# Mutating a nanobody against UPF0301 protein CMQ55_02735

The target is UPF0301 protein CMQ55_02735: MKSFKNKFLYFIEKVPGDFFSNTLIYLCEHDGNGAFGFIVNQPTDFTVSKFLSSIGSKSNNHITSFERLMRGGPVDLDKVFMLHNDRSISNANTSPLTDRLFLTSAPDVINSVNTNAGPNKFKLFLGYCGWSANQLESEIKNNSWHVIDANTDLIFDEPPHNLISAVSEDLGYDLSNISGESKKVH

The starting nanobody, numbered sequentially along its chain: QVQLVESGGGSVQAGGSLRLSCAASGNISSIKLFGWFRQGPGKEREGVASIITALGITYYTDSVKGRFTISQDNAKNTIYLQMNSLKPEDTAMYFCAGARSNKASASWQALFDYWGRGTQVTVSS

In silico complex, binder last:
């Protein structure tokens, strides 16, 4: 079985009102039991500082006033997850995804972004994208997703609105053109 | 286990306003996401707006952004859709929906476990 772990998934079908329209997903895990990942290019209307204040955090950190809480996916919309670059965060709720990318789900660790001791680069996600066994493979077979080698630095280094364009430049072709060509084959 | 009942539909001239209400009853605490959907004549049902119950975080489809506002009143267990600057293209049956947020899908509609019967909105030019 081929794993698409640590790839980007781009939603090919342009369906009005579809949850995944104009989404780029970073796939954190993919095995025989299923898959999960985060939409990396869809901010909410909440800043990170506003979100942290809503859960009672009083500490001020200069980096949270303009970062936005991201819409990570439709599963567990009452939970927040953090992608970050800080290897020194090594508690039980932190999973290394690559040598330079980590997933943390612990609330007290997420609260640390309000301090100077937090990670230099991070994104906070509300909810996640999940697939049951064989579901993602079926969706790829049915041309719902285009699979892309991930340059994970882009997750932190590009504004969300520019992320699809930045990935297209790395690929050498425009991802929006794939959707048009897929409609012709349809 | 959860019932959703819409009200507030009707007829209005273009440029007018309407406020839709969705009264929720039953095991409401299990609902993590409320949404409004609409289905125009001869069209597929489409998502309009949604609100995440825990934080009040909202999402709008591009065609209604800036004109429609979704909100919640937890004391009344009611979700509202304020619709301003209405256009004839907004004519549709409007549905309230609720999701437990416990499954993934490539379709917005499949995420929602509970649906109201709908309320008609007609916008005349």
């Amino acid at each position: 079985m081929k794993s698409f772990k640590n790839k980007f998934l781009y939603f090919i079908e342009k369906v009005p009102g579809d949850f995944f329209s104009n989404t780029l997903i970073y796939l954190c895990e993919h095995d025989g039991n299923g898959a999960f990942g985060f939409i990396v290019n869809q901010p909410t209307d909440f800043t990170v500082s506003k979100f942290l204040s809503s859960i009672g955090s009083k500490s001020n950190n200069h980096i949270t006033s303009f970062e936005r809480l991201m819409r990570g996916g439709p599963v567990d919309l009452d939970k927040v997850f953090m992608l970050h670059n800080d290897r020194s965060i090594s508690n039980a709720n932190t999973s290394p995804l690559t040598d330079r990318l980590f997933l943390t789900s612990a609330p007290d660790v997420i609260n640390s972004v309000n301090t100077n001791a937090g990670p230099n680069k991070f994104k906070l996600f509300l909810g996640y994208c999940g697939w049951s066994a064989n579901q993602l493979e079926s969706e790829i077979k049915n041309n719902s997703w285009h699979v892309i080698d991930a340059n994970t630095d882009l997750i932190f280094d590009e504004p969300p609105h520019n992320l699809i364009s930045a990935v297209s430049e790395d690929l050498g072709y425009d991802l929006s053109n794939i959707s048009g060509e897929s409609k012709k084959v349809h | 286990q959860v019932q959703l009942v819409e009200s507030g539909g009707g007829s209005v001239q273009a440029g007018g306003s309407l406020r839709l209400s969705c009264a929720a009853s039953g095991n409401i605490s299990s609902i993590k996401l409320f949404g409004w959907f609409r289905q125009g004549p001869g069209k597929e049902r489409e998502g309009v707006a949604s609100i995440i119950t825990a934080l009040g975080i909202t999402y709008y489809t591009d065609s209604v952004k800036g004109r429609f506002t979704i909100s919640q009143d937890n004391a009344k267990n009611t979700i509202y859709l304020q619709m301003n600057s209405l256009k004839p293209e907004d004519t549709a049956m409007y549905f309230c929906a609720g999701a437990r947020s416990n499954k993934a899908s490539a379709s917005w509609q499949a995420l929602f476990d509970y649906w109201g019967r709908g309320t008609q909105v007609t916008v005349s030019s």

All structures and binding effects here are computed rather than measured, and may be mistaken.

## L33Y/L55N/I57Y

Binder L33, in CDR1, rests on target L77. In CDR2, L55 meets target F51 and L126, and I57 meets target T44 and F46. Does L33Y/L55N/I57Y reduce affinity?

Yes, predicted affinity falls sharply, and we keep the starting design. The variant cannot be placed reliably. Polar asparagine may suit the greasy patch poorly, or the tyrosines may crowd it.

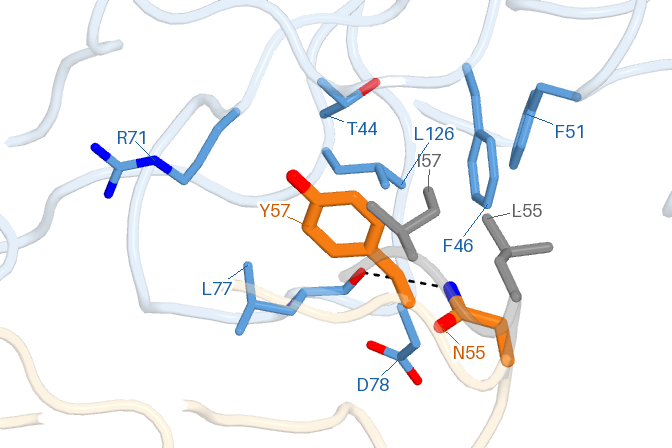
I57Y and L55N near target T44, F46, F51 and L126, with old side chains gray, new ones orange and target residues blue. Throughout, dashed lines are the polar contacts of just the one model drawn; the text goes by what most predictions agree on, which may be fewer bonds.

## A104T/A106H

In CDR3, A104 lies against target G130, while A106 only grazes target F11, D18, F20 and E139. How does A104T/A106H alter recognition?

Predicted recognition improves, making this the best design so far. T104 hydrogen-bonds to the backbone of target G130 and also reaches F20 and P74. H106 settles against target F11, F20 and E139, hydrogen-bonding to E139 and W145. Both probably fill space that alanine leaves empty while adding polar partners, though we cannot divide the credit.

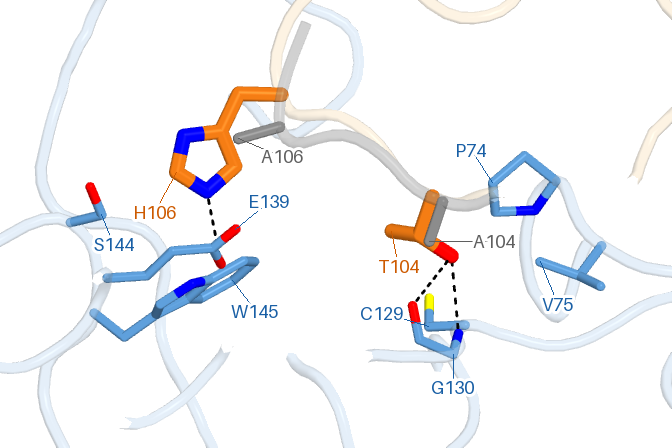
A106H and A104T near target P74, G130, E139 and W145.

## L55K/Y59F/K103E

Binder L55 sits against target F51 and L126. Binder Y59 just brushes target R71, as binder K103 does target P74 and V75. Does L55K/Y59F/K103E reduce binding?

Yes, predicted binding drops steeply, so the variant is discarded. No dependable complex emerges, but a charged lysine on a hydrophobic patch is a plausible cause.

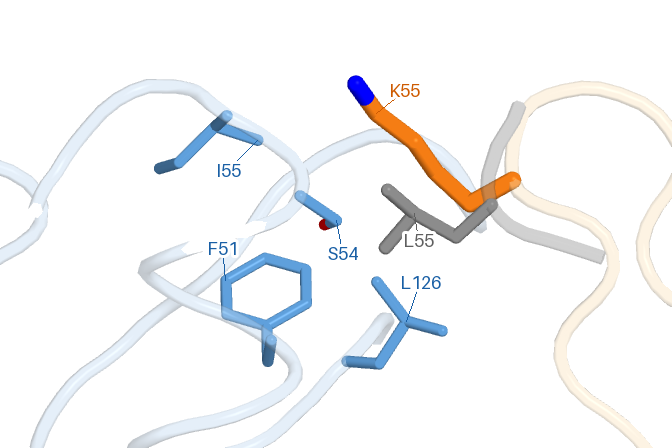
L55K near target F51 and L126.

## Y59F/S101T

In CDR3, S101 hydrogen-bonds to the backbone of target P74, D76 and L77, and its own backbone pairs with that of D76. Binder Y59 skims target R71. Does Y59F/S101T weaken binding?

Yes, the prediction is much weaker, and neither mutation stays. F59 gains contact with target F19, T44 and R71, but T101 keeps its hydrogen bond only to target P74. Among other shifts, binder H106 leaves target F20. Threonine's extra methyl may disturb a close fit against the target loop.

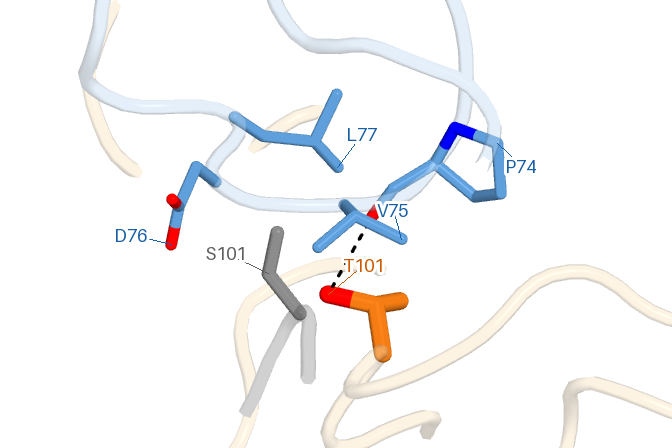
S101T beside target P74, V75, D76 and L77.

## I52V/K103D/S105T

In CDR2, I52 touches target L77 and L126. In CDR3, K103 scarcely reaches target P74 and V75, and S105 grazes target F19 and F20. Say we introduce I52V/K103D/S105T: gain, loss, or no real change?

A large predicted loss, so we keep none of it. Without a trustworthy structure, we cannot tell whether the shorter valine, the reversed charge or the branched threonine is responsible.

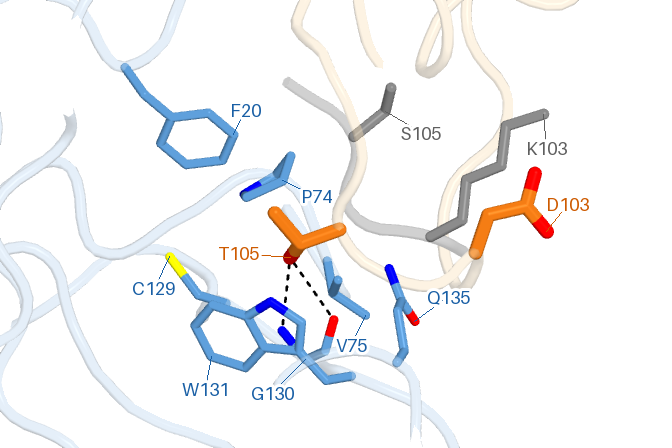
S105T and K103D near target F20, P74, V75 and Q135.

## I57P/S101N/W108M

Binder I57 covers target T44 and F46, binder S101 bonds to the target's P74–L77 loop, and W108 in CDR3 leans on target F19. Does I57P/S101N/W108M reduce affinity?

Yes, computed affinity falls greatly, and the best design so far stands. The binding arrangement is uncertain. Proline may distort CDR2, and asparagine may be too large for serine's place.

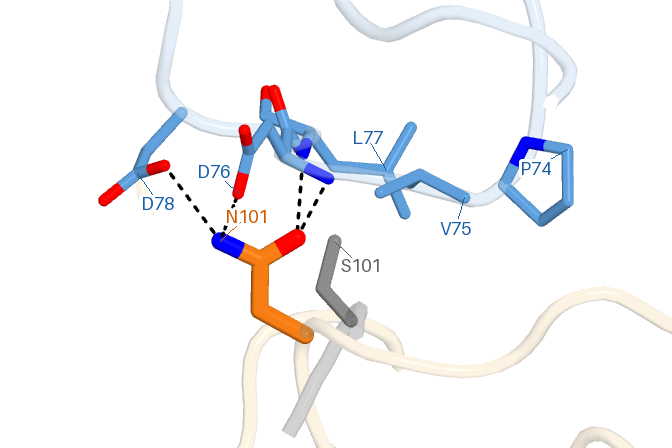
S101N near target P74, D76 and L77.

## T104S/W108F

Binder T104 touches target F20, P74 and G130, bonding to the G130 backbone, and binder W108 meets target F19. How does T104S/W108F alter recognition?

Predicted recognition is about the same, and the variant is not adopted. S104 gives up target F20 and P74 but keeps the hydrogen bond, while F108 still meets target F19. A hydroxyl and an aromatic ring seem to preserve what matters.

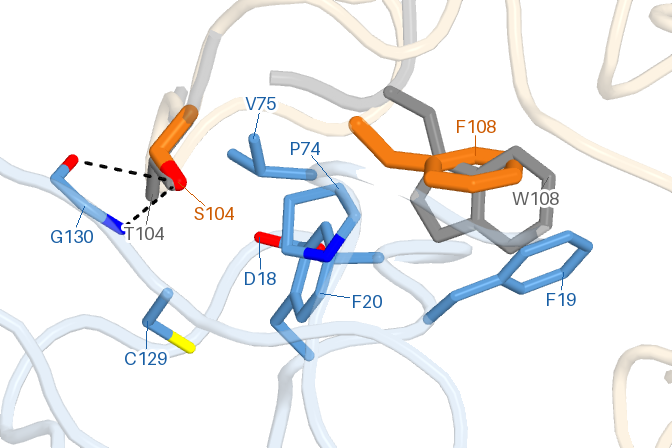
T104S and W108F near target F19, F20, P74 and G130.

## S101Y/H106I/W108Y

Binder S101 holds the target's P74–L77 loop, binder H106 bonds to target E139 and W145, and binder W108 rests on target F19. Does S101Y/H106I/W108Y reduce binding?

Yes, modelled binding is far poorer, and we set the variant aside. It finds no convincing placement. Tyrosine may overfill position 101, and isoleucine cannot make histidine's side-chain hydrogen bonds.

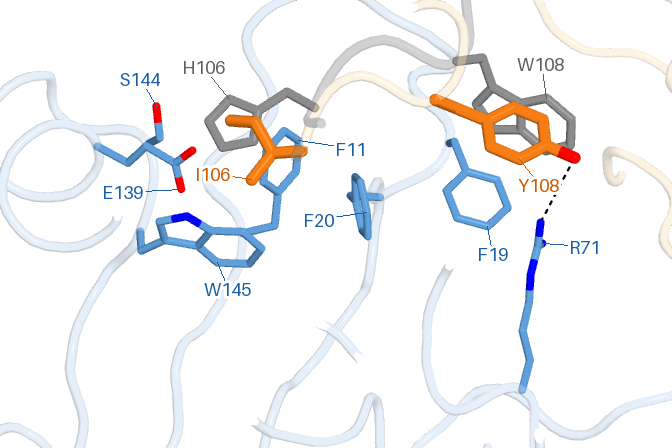
H106I and W108Y near target F11, F19, E139 and W145.

## K32Q/Y59G/W108Y

In CDR1, K32 forms a salt bridge with target D78. Binder Y59 brushes target R71, and binder W108 contacts target F19. Does K32Q/Y59G/W108Y weaken binding?

No, it is predicted to strengthen it, and this becomes the best design so far. Q32 hydrogen-bonds to target D78 and the L77 backbone, Y108 touches target D18 and F19, and G59 remains marginal.

Elsewhere, binder L55 reaches target F46, and binder T104 trades target F20 for W131 and a hydrogen bond to Q135. Binder S101 loses its side-chain bonds to target D76 and L77. The gain may reflect this overall resettling, since no mutation is isolated.

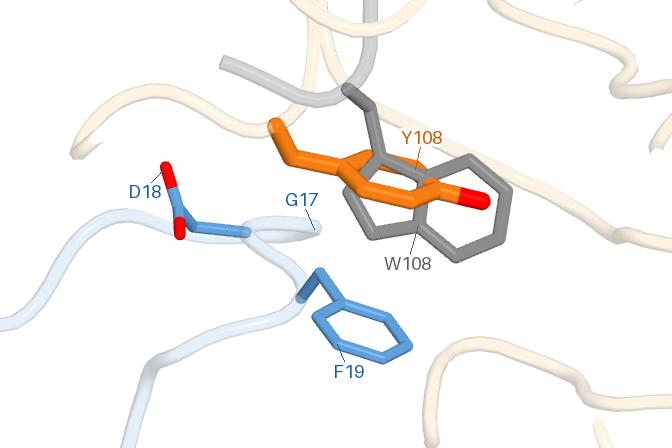
W108Y beside target G17, D18 and F19.

## S50W/S101H

In CDR2, S50 hardly meets target R71. Binder S101 still bonds to target P74 and D76 and touches L77. Say we build S50W/S101H: gain, loss, or no real change?

A heavy predicted loss, and both serines stay. W50 lies against target R71, but H101 only skims target P74 and D76, without hydrogen bonds. Losing that anchor probably outweighs the added contact.

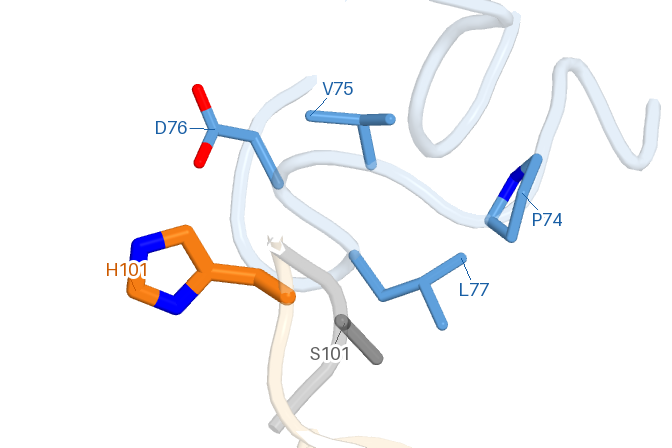
S101H near target P74, D76 and L77.

## S101I/T104I

Binder S101 and T104 offer their hydroxyls to the target backbone at P74 and G130, respectively. Does S101I/T104I reduce affinity?

Yes, expected affinity is far lower, so nothing changes hands to the next variant. No reliable structure results. Isoleucine adds bulk and has no hydroxyl, which probably leaves those backbone groups without partners.

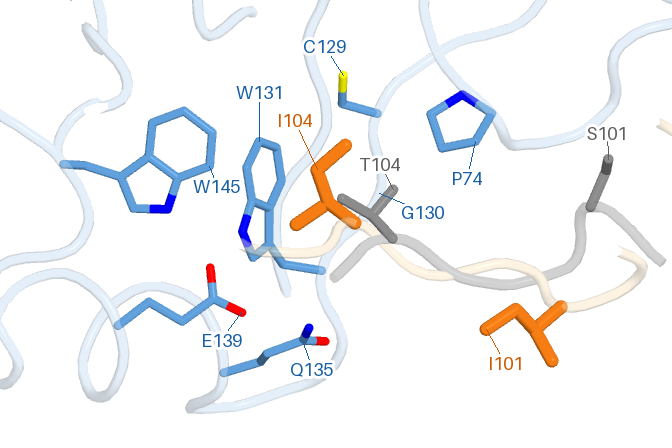
T104I and S101I near target P74, G130 and W131.

## Q32K/T104S

Binder Q32 bonds to target L77 and D78. Binder T104 contacts target P74 and W131 and bonds to G130 and Q135. How does Q32K/T104S alter recognition?

Computed recognition is essentially unchanged, and we retain Q32 and T104. K32 restores the salt bridge to target D78, S104 keeps the bonds to target G130 and Q135, and binder S101 regains its side-chain bonds to target D76 and L77. These polar arrangements appear roughly equivalent.

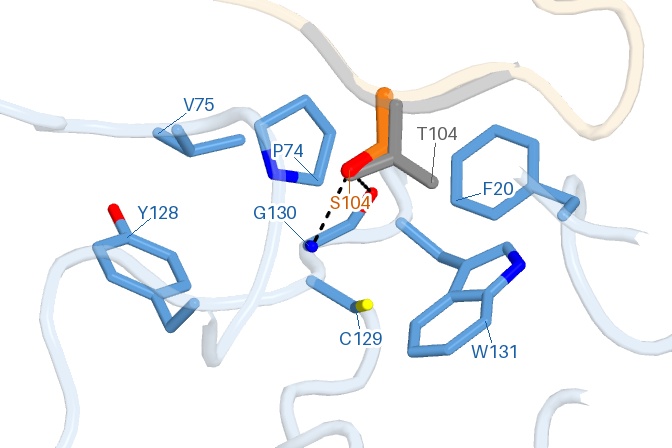
T104S near target P74, G130 and W131.

## L33K/S101D

Binder L33 and S101 both touch target L77, and S101 also bonds to the neighbouring target backbone. Does L33K/S101D reduce binding?

Yes, predicted binding falls a long way, and we drop the variant. Its placement is doubtful. Burying charges beside a leucine is probably costly, and aspartate cannot normally donate a hydrogen bond as serine does.

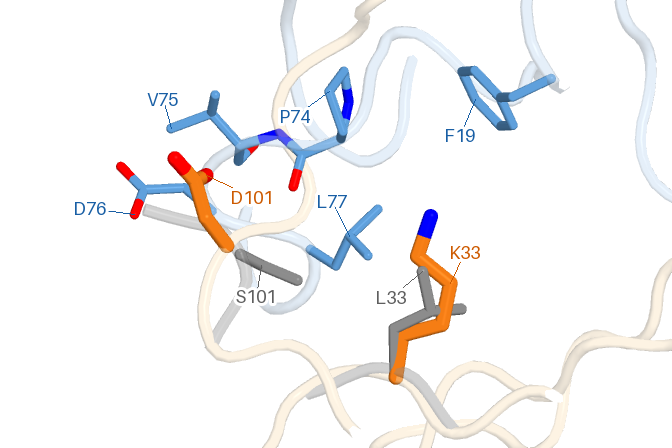
S101D and L33K, overlaid on the earlier design's pose, near target P74, D76 and L77.

## S101G/S107F/L111D

In CDR3, S101 bonds to target P74 and D76, S107 grazes target D18, and L111 rests against target P74. Does S101G/S107F/L111D weaken binding?

Yes, severely in the prediction, so the best design so far remains. There is no credible complex to inspect. Glycine removes a hydroxyl and may loosen the loop, while aspartate replaces a hydrophobic contact with a charge.

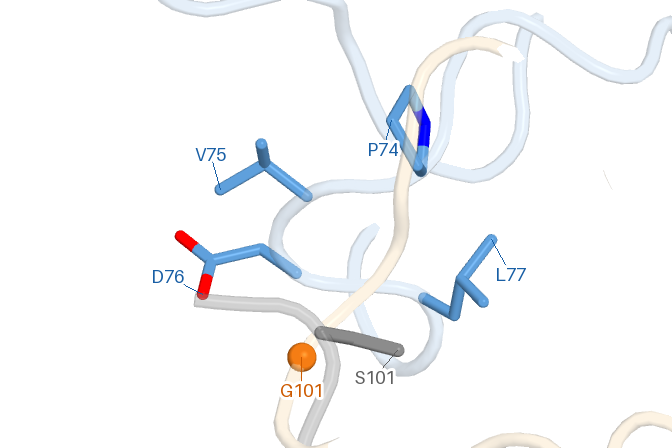
S101G, superimposed on the earlier design's pose, near target P74, D76 and L77.

## I52V/A54L

Binder I52 spans target L77 and L126, while its CDR2 neighbour A54 only brushes target L77 and D78. Say we make I52V/A54L: gain, loss, or no real change?

A predicted loss, and neither mutation is kept. L54 meets target D78 and V52 retains target L77, but binder V52 and L55 both lose target L126. Leucine beside an aspartate seems poor compensation for that hydrophobic contact.

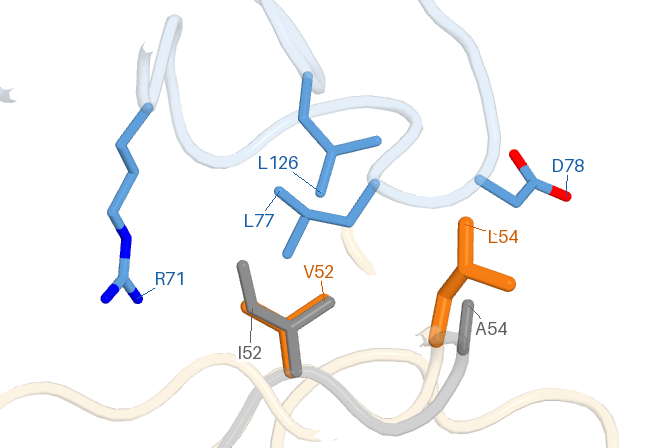
I52V and A54L near target L77, D78 and L126.

## H106S/S107N

In the best design so far, H106 now only skims target F11, D18, F20, E139 and S144, and S107 grazes target D18. Does H106S/S107N reduce affinity?

No, predicted affinity increases, and both mutations carry forward. S106 nestles against target E139 and W145, hydrogen-bonding to S144 and, through its own backbone, to E139. N107 has no lasting target contact. The smaller serine may let the loop sit closer, though an indirect contribution from N107 remains possible.

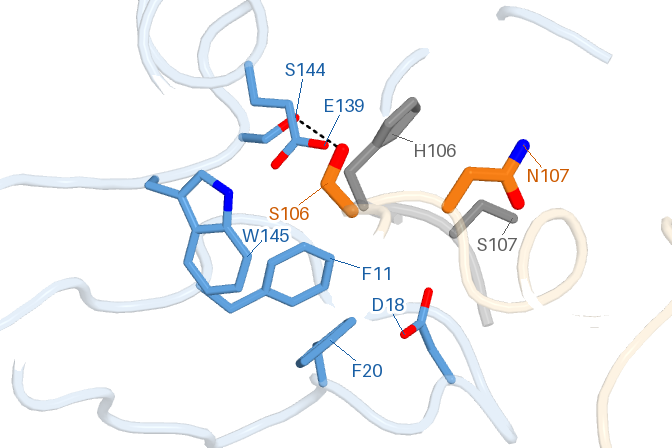
H106S and S107N near target D18, E139, S144 and W145.

## S50T/S105A

Binder S50 lightly touches target R71, as binder S105 does target F20, Q135 and E139. How does S50T/S105A alter recognition?

Predicted recognition worsens, so the serines remain. Binder T50 and T61 reach target F19, and A105 stays peripheral. However, binder T104 loses target C129, and binder S106 loses target S144 and W145. Even marginal residues may help position their neighbours.

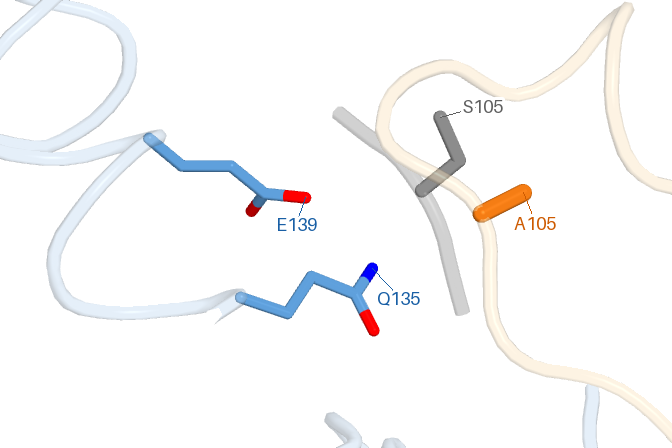
S105A near target Q135 and E139.

## The design with K32Q/Y59G/A104T/A106S/S107N/W108Y

The best design overall is predicted to be far better than the start, with a confidently modelled interface: QVQLVESGGGSVQAGGSLRLSCAASGNISSIQLFGWFRQGPGKEREGVASIITALGITGYTDSVKGRFTISQDNAKNTIYLQMNSLKPEDTAMYFCAGARSNKTSSNYQALFDYWGRGTQVTVSS

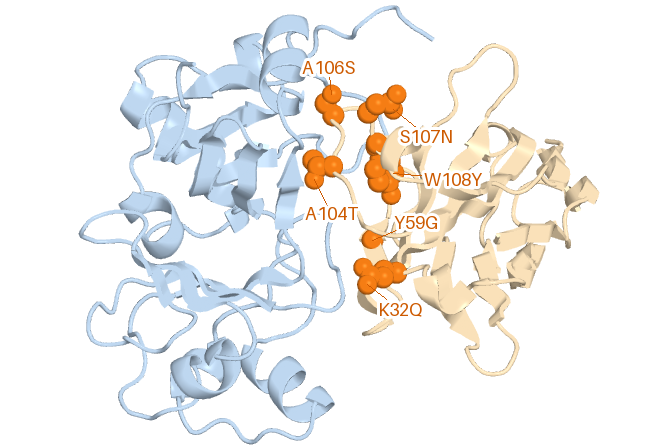
The whole final complex, with the target pale blue, the binder pale orange and side chains that differ from the start as orange spheres.

So what does this target want from a binder? The predictions favor aliphatic side chains on its hydrophobic patches: binder L33 and I52 on target L77, binder I52 and L55 around target L126 and F51, binder I57 on target T44 and F46, and binder L111 on target P74.

In CDR3 they favor small hydroxyl-bearing residues: serine at 101 against target P74–L77, threonine or serine at 104 against target G130, and serine at 106 beside target E139, S144 and W145. Binder position 108 suits an aromatic ring facing target F19, and position 32 suits glutamine or lysine facing target D78.

They disfavor charged or polar replacements at the hydrophobic positions, and changes that pull the binder off target L126 or S144 and W145. Above all, they favor leaving binder S101 alone: every variant replacing it fares far worse, although each also carries other mutations.